Designing a minibinder for 7,8-dihydroneopterin aldolase

The target was 7,8-dihydroneopterin aldolase from a Flavobacteriales bacterium.

Target sequence: MAKILIENIQFFVKIGHLEVEHRVGNRIRLDVSFETDTRHAEETDELSDTVDYKAVFDVLKAQSEKPSKLIEHMARRMFDALVNGFPNASQWELKLAKLNPPVNGRVDQVSIVLKSGG

Starting minibinder sequence: QSREERRLERYVDEALALIEDIVQGSESKRSLRRKLRRIIRKLKRLNSEPSQVAVNGVEYLLEIVDRQ

Predicted starting complex, target first:
């Protein structure tokens, strides 16, 4: 088993409870990891023998195009799509960060982390 | 709806229309960018959390369009 990480994915998405956030959008950062058996692909050098990280990215991109009010909601939708879409992957972790959140004060980001478990 | 909320909506409407004009190439990109920066300054002067979101979003949309 190996761990594959796809880091610093940035999308421009409609997320938040303010109406203007859904008109102009907000930047988010995603960091995702999962475990899969890569031993066959390590020998064959064939894409079909591993979990294609481009396919993982495409799932996240598609889910990002659907608006949400809460980072929890968008993150859960993305996480469930990954878990359901890649049966040969396990031990998923997804961090979704909303960059420059509209708060009174300097906060660079607000994040949620979802992990396989339970 | 407050006067400041209506003003914010008008500035956002105008900014998004200018971004669309840049995408379609309907007039000089230099002129459109100048108009857009003027709208961004007006948004900054509103100095509210919603106007800050608008500035950040509009600036990022312009960045995306300029890379294409």
């Amino acid at each position: 088993m190996a761990k594959i990480l796809i880091e610093n994915i940035q999308f421009f998405v409609k997320i938040g409870h303010l109406e203007v956030e859904h008109r102009v959008g907000n930047r988010i950062r995603l960091d995702v990891s999962f475990e899969t058996d890569t031993r066959h692909a390590e020998e064959t050098d064939e894409l079909s023998d591993t979990v294609d990280y481009k396919a993982v990215f495409d799932v996240l991109k598609a889910q990002s195009e659907k608006p949400s009010k809460l980072i929890e909601h968008m993150a859960r939708r993305m996480f469930d799509a990954l878990v359901n879409g890649f049966p040969n992957a396990s031990q998923w972790e997804l961090k979704l960060a909303k960059l420059n959140p509209p708060v009174n004060g300097r906060v660079d980001q607000v994040s949620i982390v979802l992990k396989s478990g339970g | 709806q407050s006067r400041e909320e209506r003003r914010l909506e008008r500035y956002v409407d105008e900014a998004l229309a200018l971004i669309e004009d840049i995408v379609q190439g309907s007039e000089s990109k230099r002129s459109l960018r100048r108009k857009l920066r003027r709208i961004i300054r007006k948004l900054k002067r509103l100095n509210s959390e919603p106007s800050q979101v608008a500035v950040n979003g509009v600036e990022y949309l312009l960045e995306i369009v300029d890379r294409q």

All structures were computed, and whether a change helped or hurt binding was a prediction that no experiment checked.

The first candidate combined Leu16Lys and Ala54Leu, and it underperformed the starting design in silico. Leu16, on the binder's first helix, had grazed the target's Arg23, while Ala54, on the third, had lightly touched the target's Val20 and Val24. The variant could not be placed reliably. A leucine may have crowded those valines, but the two mutations could not be judged separately.

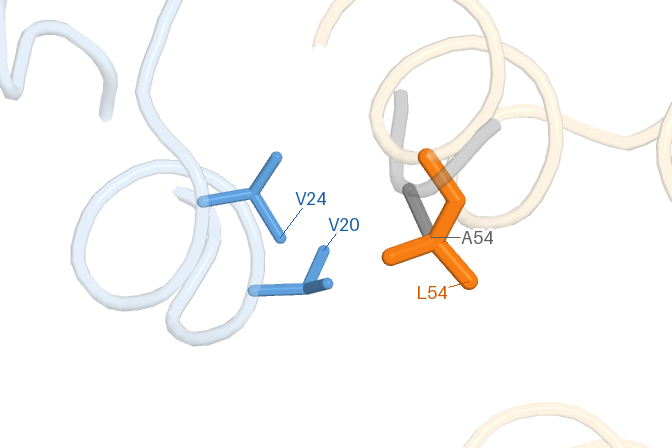
Ala54Leu is shown with the target's Val20 and Val24, with the old side chain in gray, the new one in orange and target residues in blue. These views use one predicted model apiece and draw its polar contacts as dashes; the discussion ignores those that don't recur across predictions.

Asp13Glu together with Glu49Lys also underperformed the starting design in silico. Asp13, on the first helix, had formed a salt bridge with the target's Arg23, and Glu49, on the third, had rested against the target's Pro102. One mutation lengthened an acid and the other reversed a charge, but with no dependable model of the complex, the cause remained open.

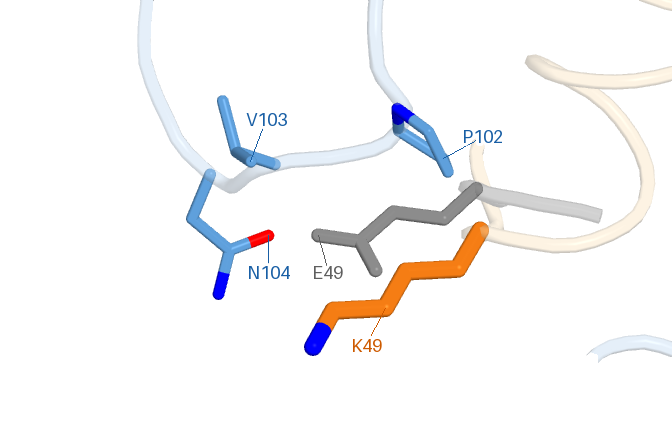
Glu49Lys is shown with the target's Pro102, Val103 and Asn104.

Glu49Lys alone performed about as well as the starting design in silico. The lysine kept the contact with the target's Pro102, reached Val103 and donated a hydrogen bond to the backbone of Gly105, all without a net predicted benefit. Its tolerance here cast suspicion on Asp13Glu in the previous candidate, where an extra methylene may have spoiled the salt bridge's geometry.

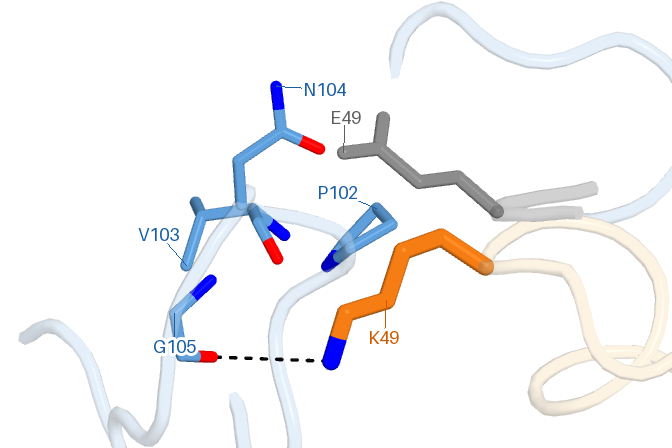
Glu49Lys is shown with the target's Pro102, Val103, Asn104 and Gly105.

With Val12Asp, the binder underperformed the starting design in silico by a wide margin. Val12, on the first helix, had nestled against the target's Arg23, and the variant had no clear binding position. An acid beside an arginine sounds attractive, but arginine also offers a hydrocarbon stem. This spot probably needed a nonpolar partner, and partly burying a charge would be costly.

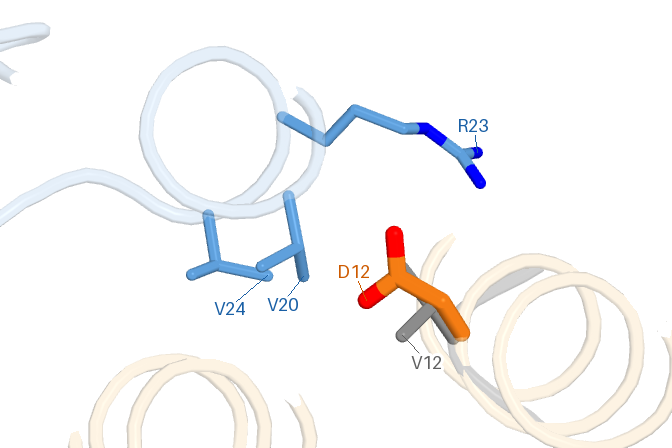
Val12Asp is shown with the target's Val20, Arg23 and Val24, with the variant laid onto the earlier design's pose.

Glu9Lys left performance in silico essentially unchanged. Glu9, on the first helix, had sat near the like charge of the target's Glu19, whereas the lysine only brushed the target's Arg23. Relieving that apparent repulsion brought no predicted gain, perhaps because water already screened it.

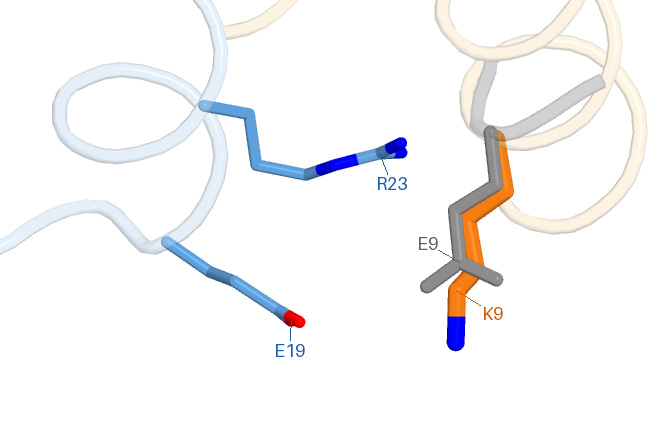
Glu9Lys is shown with the target's Glu19 and Arg23.

Ile64Gln was likewise on a par with the starting design in silico. Neither side chain at this third-helix position made lasting contact with the target, which was consistent with a nonpolar-to-polar swap mattering little.

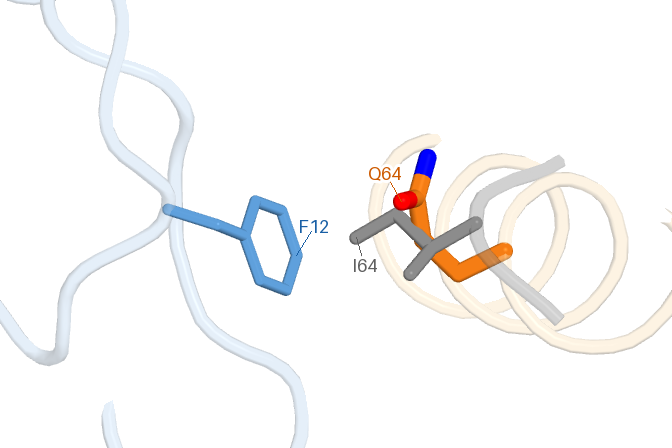
Ile64Gln is shown with the target's Phe12.

The candidate carrying Glu49Leu outperformed the starting design in silico and became the current lead. Where the glutamate had met only the target's Pro102, the leucine lay against both Pro102 and Val103. Lysine had also reached both without benefit, so the advantage probably came from covering this nonpolar loop patch with an uncharged side chain. The gain came even though the salt bridge between the binder's Glu63 and the target's Arg27 disappeared.

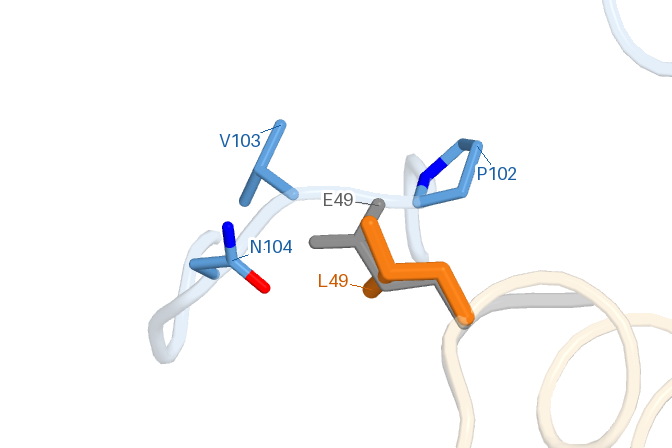
Glu49Leu is shown with the target's Pro102, Val103 and Asn104.

Adding Asp13Gln and Tyr60Trp gave a candidate that underperformed the current lead in silico. Asp13 had paired with the target's Arg23, and Tyr60, on the third helix, had leaned on the target's Phe12 and Arg27. The variant's placement was uncertain. Glutamine removed the charge needed for a salt bridge and tryptophan demanded more room, so either or both could have been responsible.

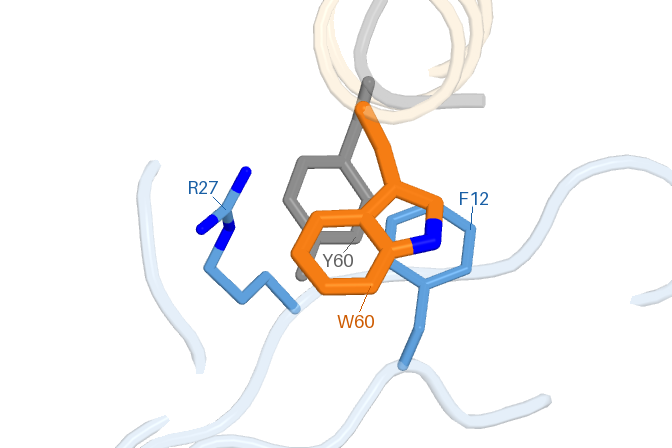
Tyr60Trp is shown with the target's Phe12 and Arg27.

Leu49Phe underperformed the current lead in silico as well. The leucine had covered the target's Pro102 and Val103, but with phenylalanine the model no longer settled on a trustworthy complex. Being hydrophobic was apparently not enough. A large, flat ring may have fitted this loop less well than a branched aliphatic side chain.

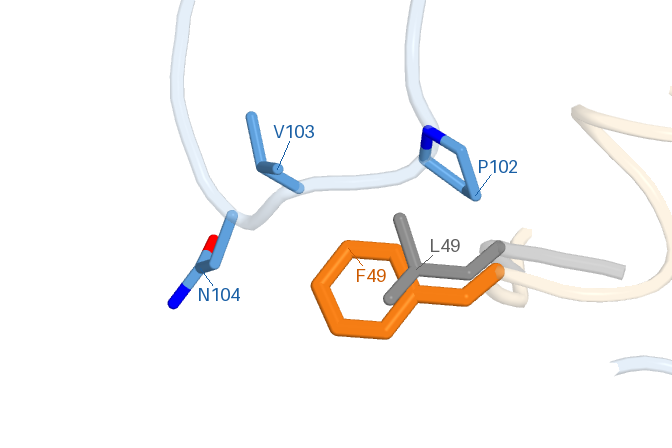
Leu49Phe is shown with the target's Pro102, Val103 and Asn104.

Ile19Gln outperformed the current lead in silico and was carried forward alongside Leu49. Neither residue at this first-helix position had a persistent contact with the target. Elsewhere, the binder's Glu63 regained its salt bridge with the target's Arg27, while the binder's Tyr60 lost its contact with Arg27 and its Leu61 came away from the target's Phe12. The binder may have shifted a little, but local contacts did not explain the gain.

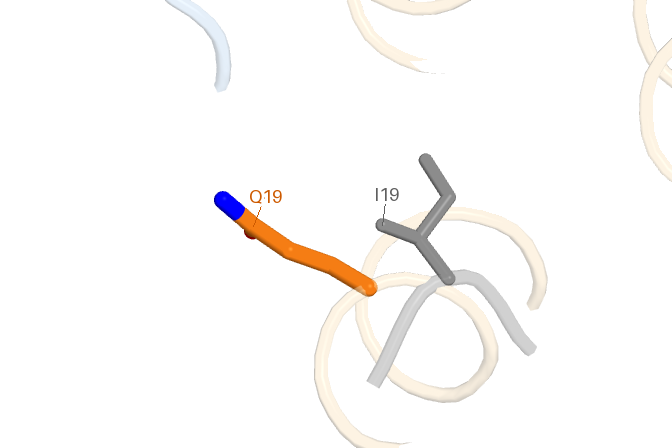
Ile19Gln is shown, with no target residue close enough to be drawn.

Next came Glu9Ser with Asn56Tyr, a pair that underperformed the current lead in silico. In this background the binder's Glu9 just skimmed the target's Arg23, as did the serine. Asn56, on the third helix, had lightly touched the target's Phe12 and Asn100, and the tyrosine pressed against Asn100 alone. That closer contact did not bring a better prediction, although neither mutation could be singled out as the cause.

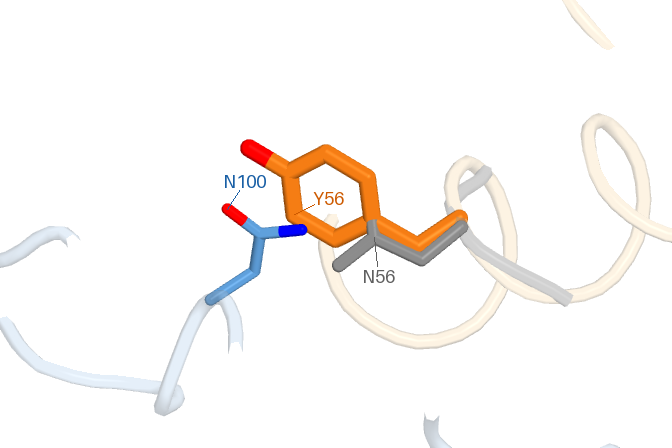
Asn56Tyr is shown with the target's Asn100.

In silico, Leu16Val underperformed the current lead. Both side chains made only glancing contact with the target's Arg23, so the contacts offered little explanation. Valine branches close to the backbone and suits helices less well than leucine, which may have unsettled the binder's first helix.

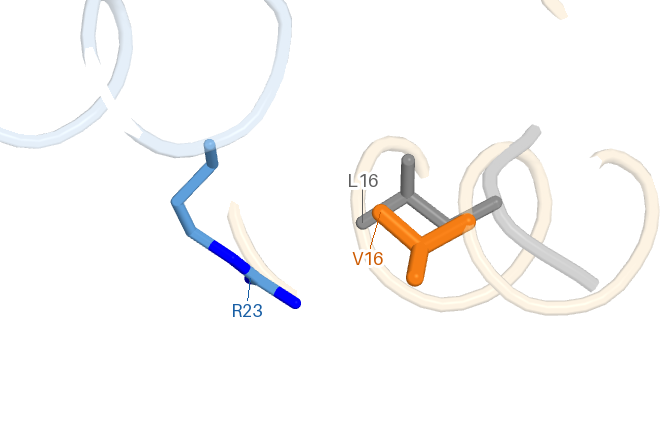
Leu16Val is shown with the target's Arg23.

The combination of Leu16Lys and Gly57Phe outperformed the current lead in silico, and both mutations were kept. Lys16 replaced the leucine's faint contact with a hydrogen bond to the backbone of the target's Arg23. On the third helix, Gly57 had scarcely met the target's Phe12 and Val24, whereas the new ring sat against both, plausibly filling a nonpolar gap. The binder's Asn56 also gained a hydrogen bond to the backbone of the target's Asn100.

This candidate alone could not divide the credit. It did show that Lys16 could be accommodated, which made Ala54Leu the likelier problem in the first candidate, though the backgrounds differed.

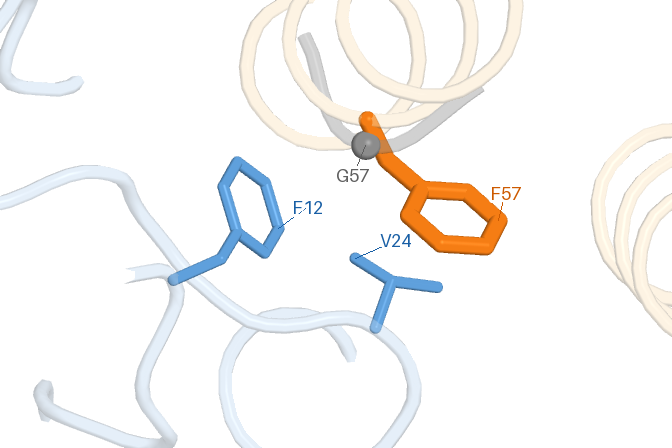
Gly57Phe is shown with the target's Phe12 and Val24.

Ser31Glu roughly matched the current lead in silico and was not retained. This position lay on the binder's second helix, where neither serine nor glutamate engaged the target consistently, so the added charge presumably had little to act on.

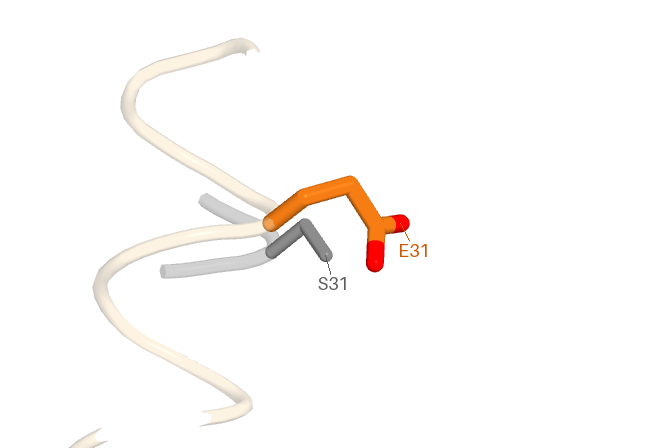
Ser31Glu is shown, with no target residue close enough to be drawn.

When Tyr60Leu was introduced, the candidate underperformed the current lead in silico. Tyrosine and leucine both lay against the target's Phe12, so the contact itself survived. Its quality may have changed, since tyrosine offers a broad aromatic face to a neighboring ring and leucine does not.

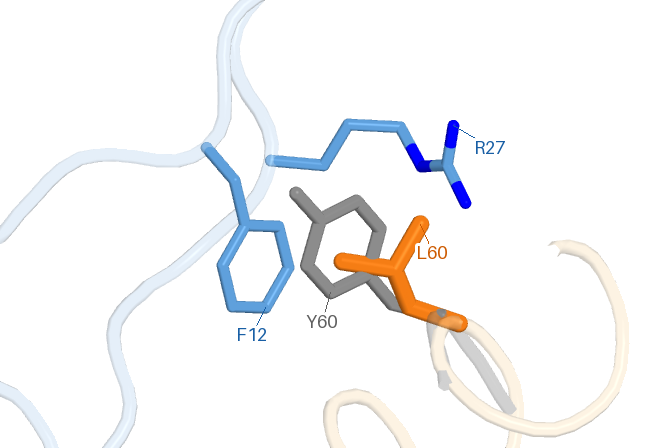
Tyr60Leu is shown with the target's Phe12 and Arg27.

Pro50Ile, too, underperformed the current lead in silico. The proline, near the start of the binder's third helix, had been in slight contact with the target's Leu18 and Val20, and the isoleucine sat more firmly against Val20 alone. Proline often suits the first turn of a helix, and losing its rigidity may have cost more than the closer contact returned.

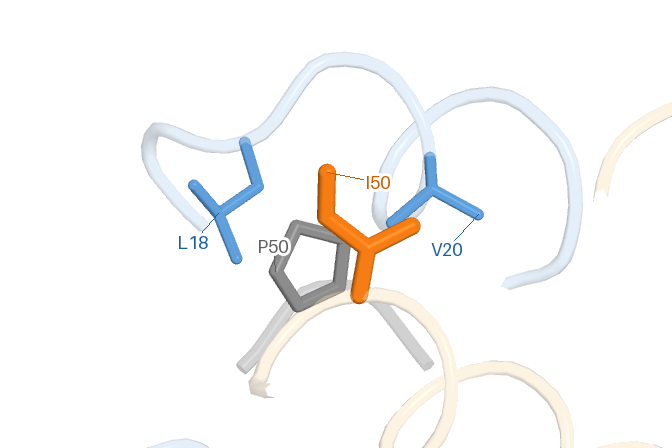
Pro50Ile is shown with the target's Leu18 and Val20.

Phe57Gly, which restored the original residue, heavily underperformed the current lead in silico. Without the ring, this position only grazed the target's Phe12 and Val24, and the binder's Asn56 lost its hydrogen bond to the backbone of the target's Asn100. The binder's Val12 picked up a contact with Val24, but that did not compensate. Because Lys16 was still present, this candidate isolated Phe57 as a major contributor to predicted binding. The ring probably supplied nonpolar contact, and may also have steadied the helix compared with flexible glycine.

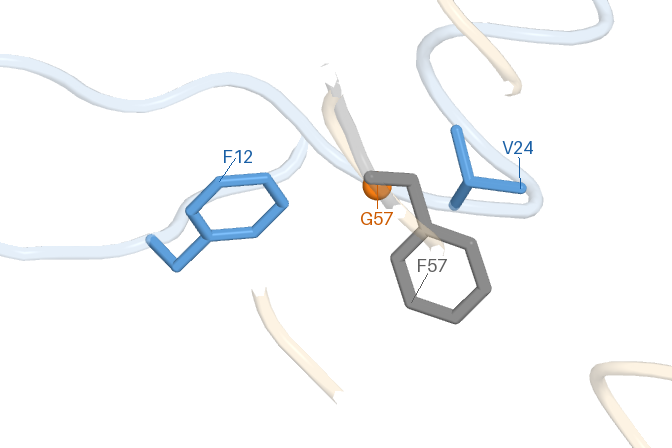
Phe57Gly is shown with the target's Phe12 and Val24.

The best design overall therefore carried Leu16Lys, Ile19Gln, Glu49Leu and Gly57Phe. It far outperformed the starting design in silico, and its interface was predicted with confidence.

Final minibinder sequence: QSREERRLERYVDEAKALQEDIVQGSESKRSLRRKLRRIIRKLKRLNSLPSQVAVNFVEYLLEIVDRQ

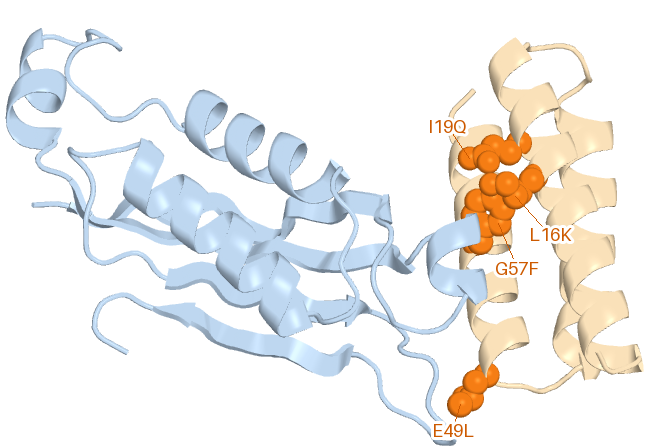
The whole final complex is shown with the target in pale blue, the binder in pale orange and the side chains that differ from the start as orange spheres.

For this target, the predictions favored well-fitted nonpolar side chains along the binder's third helix. The clearest case was phenylalanine at position 57, against the target's Phe12 and Val24, with tyrosine at 60 also meeting Phe12. Leucine was the best residue tried at 49, where it finally lay against the target's Pro102, Val103 and Asn104. Between them, the binder's Val53 covered the target's Val20, Glu21 and Pro102, although it was never varied.

On the first helix, the favored arrangement surrounded the target's Arg23, with nonpolar Val12 against it, acidic Asp13 pairing with its charge and Lys16 bonding to its backbone. Lys16's separate worth was not established. The binder's Asn56 and Glu63 added polar links to the target's Asn100 backbone and Arg27. Glutamine at binder position 19 was favored without a direct contact, while the single mutations at 9, 31 and 64 made little difference.

The predictions argued most strongly against aspartate at binder position 12 and glycine at 57, and also against valine at 16, phenylalanine at 49, isoleucine at 50 and leucine at 60. Replacing Asp13 or enlarging Ala54, Asn56 or Tyr60 looked risky, but only on the evidence of paired mutations. Added bulk was favored where it appeared to fill a nonpolar gap, and a closer contact alone was no guarantee of better predicted binding.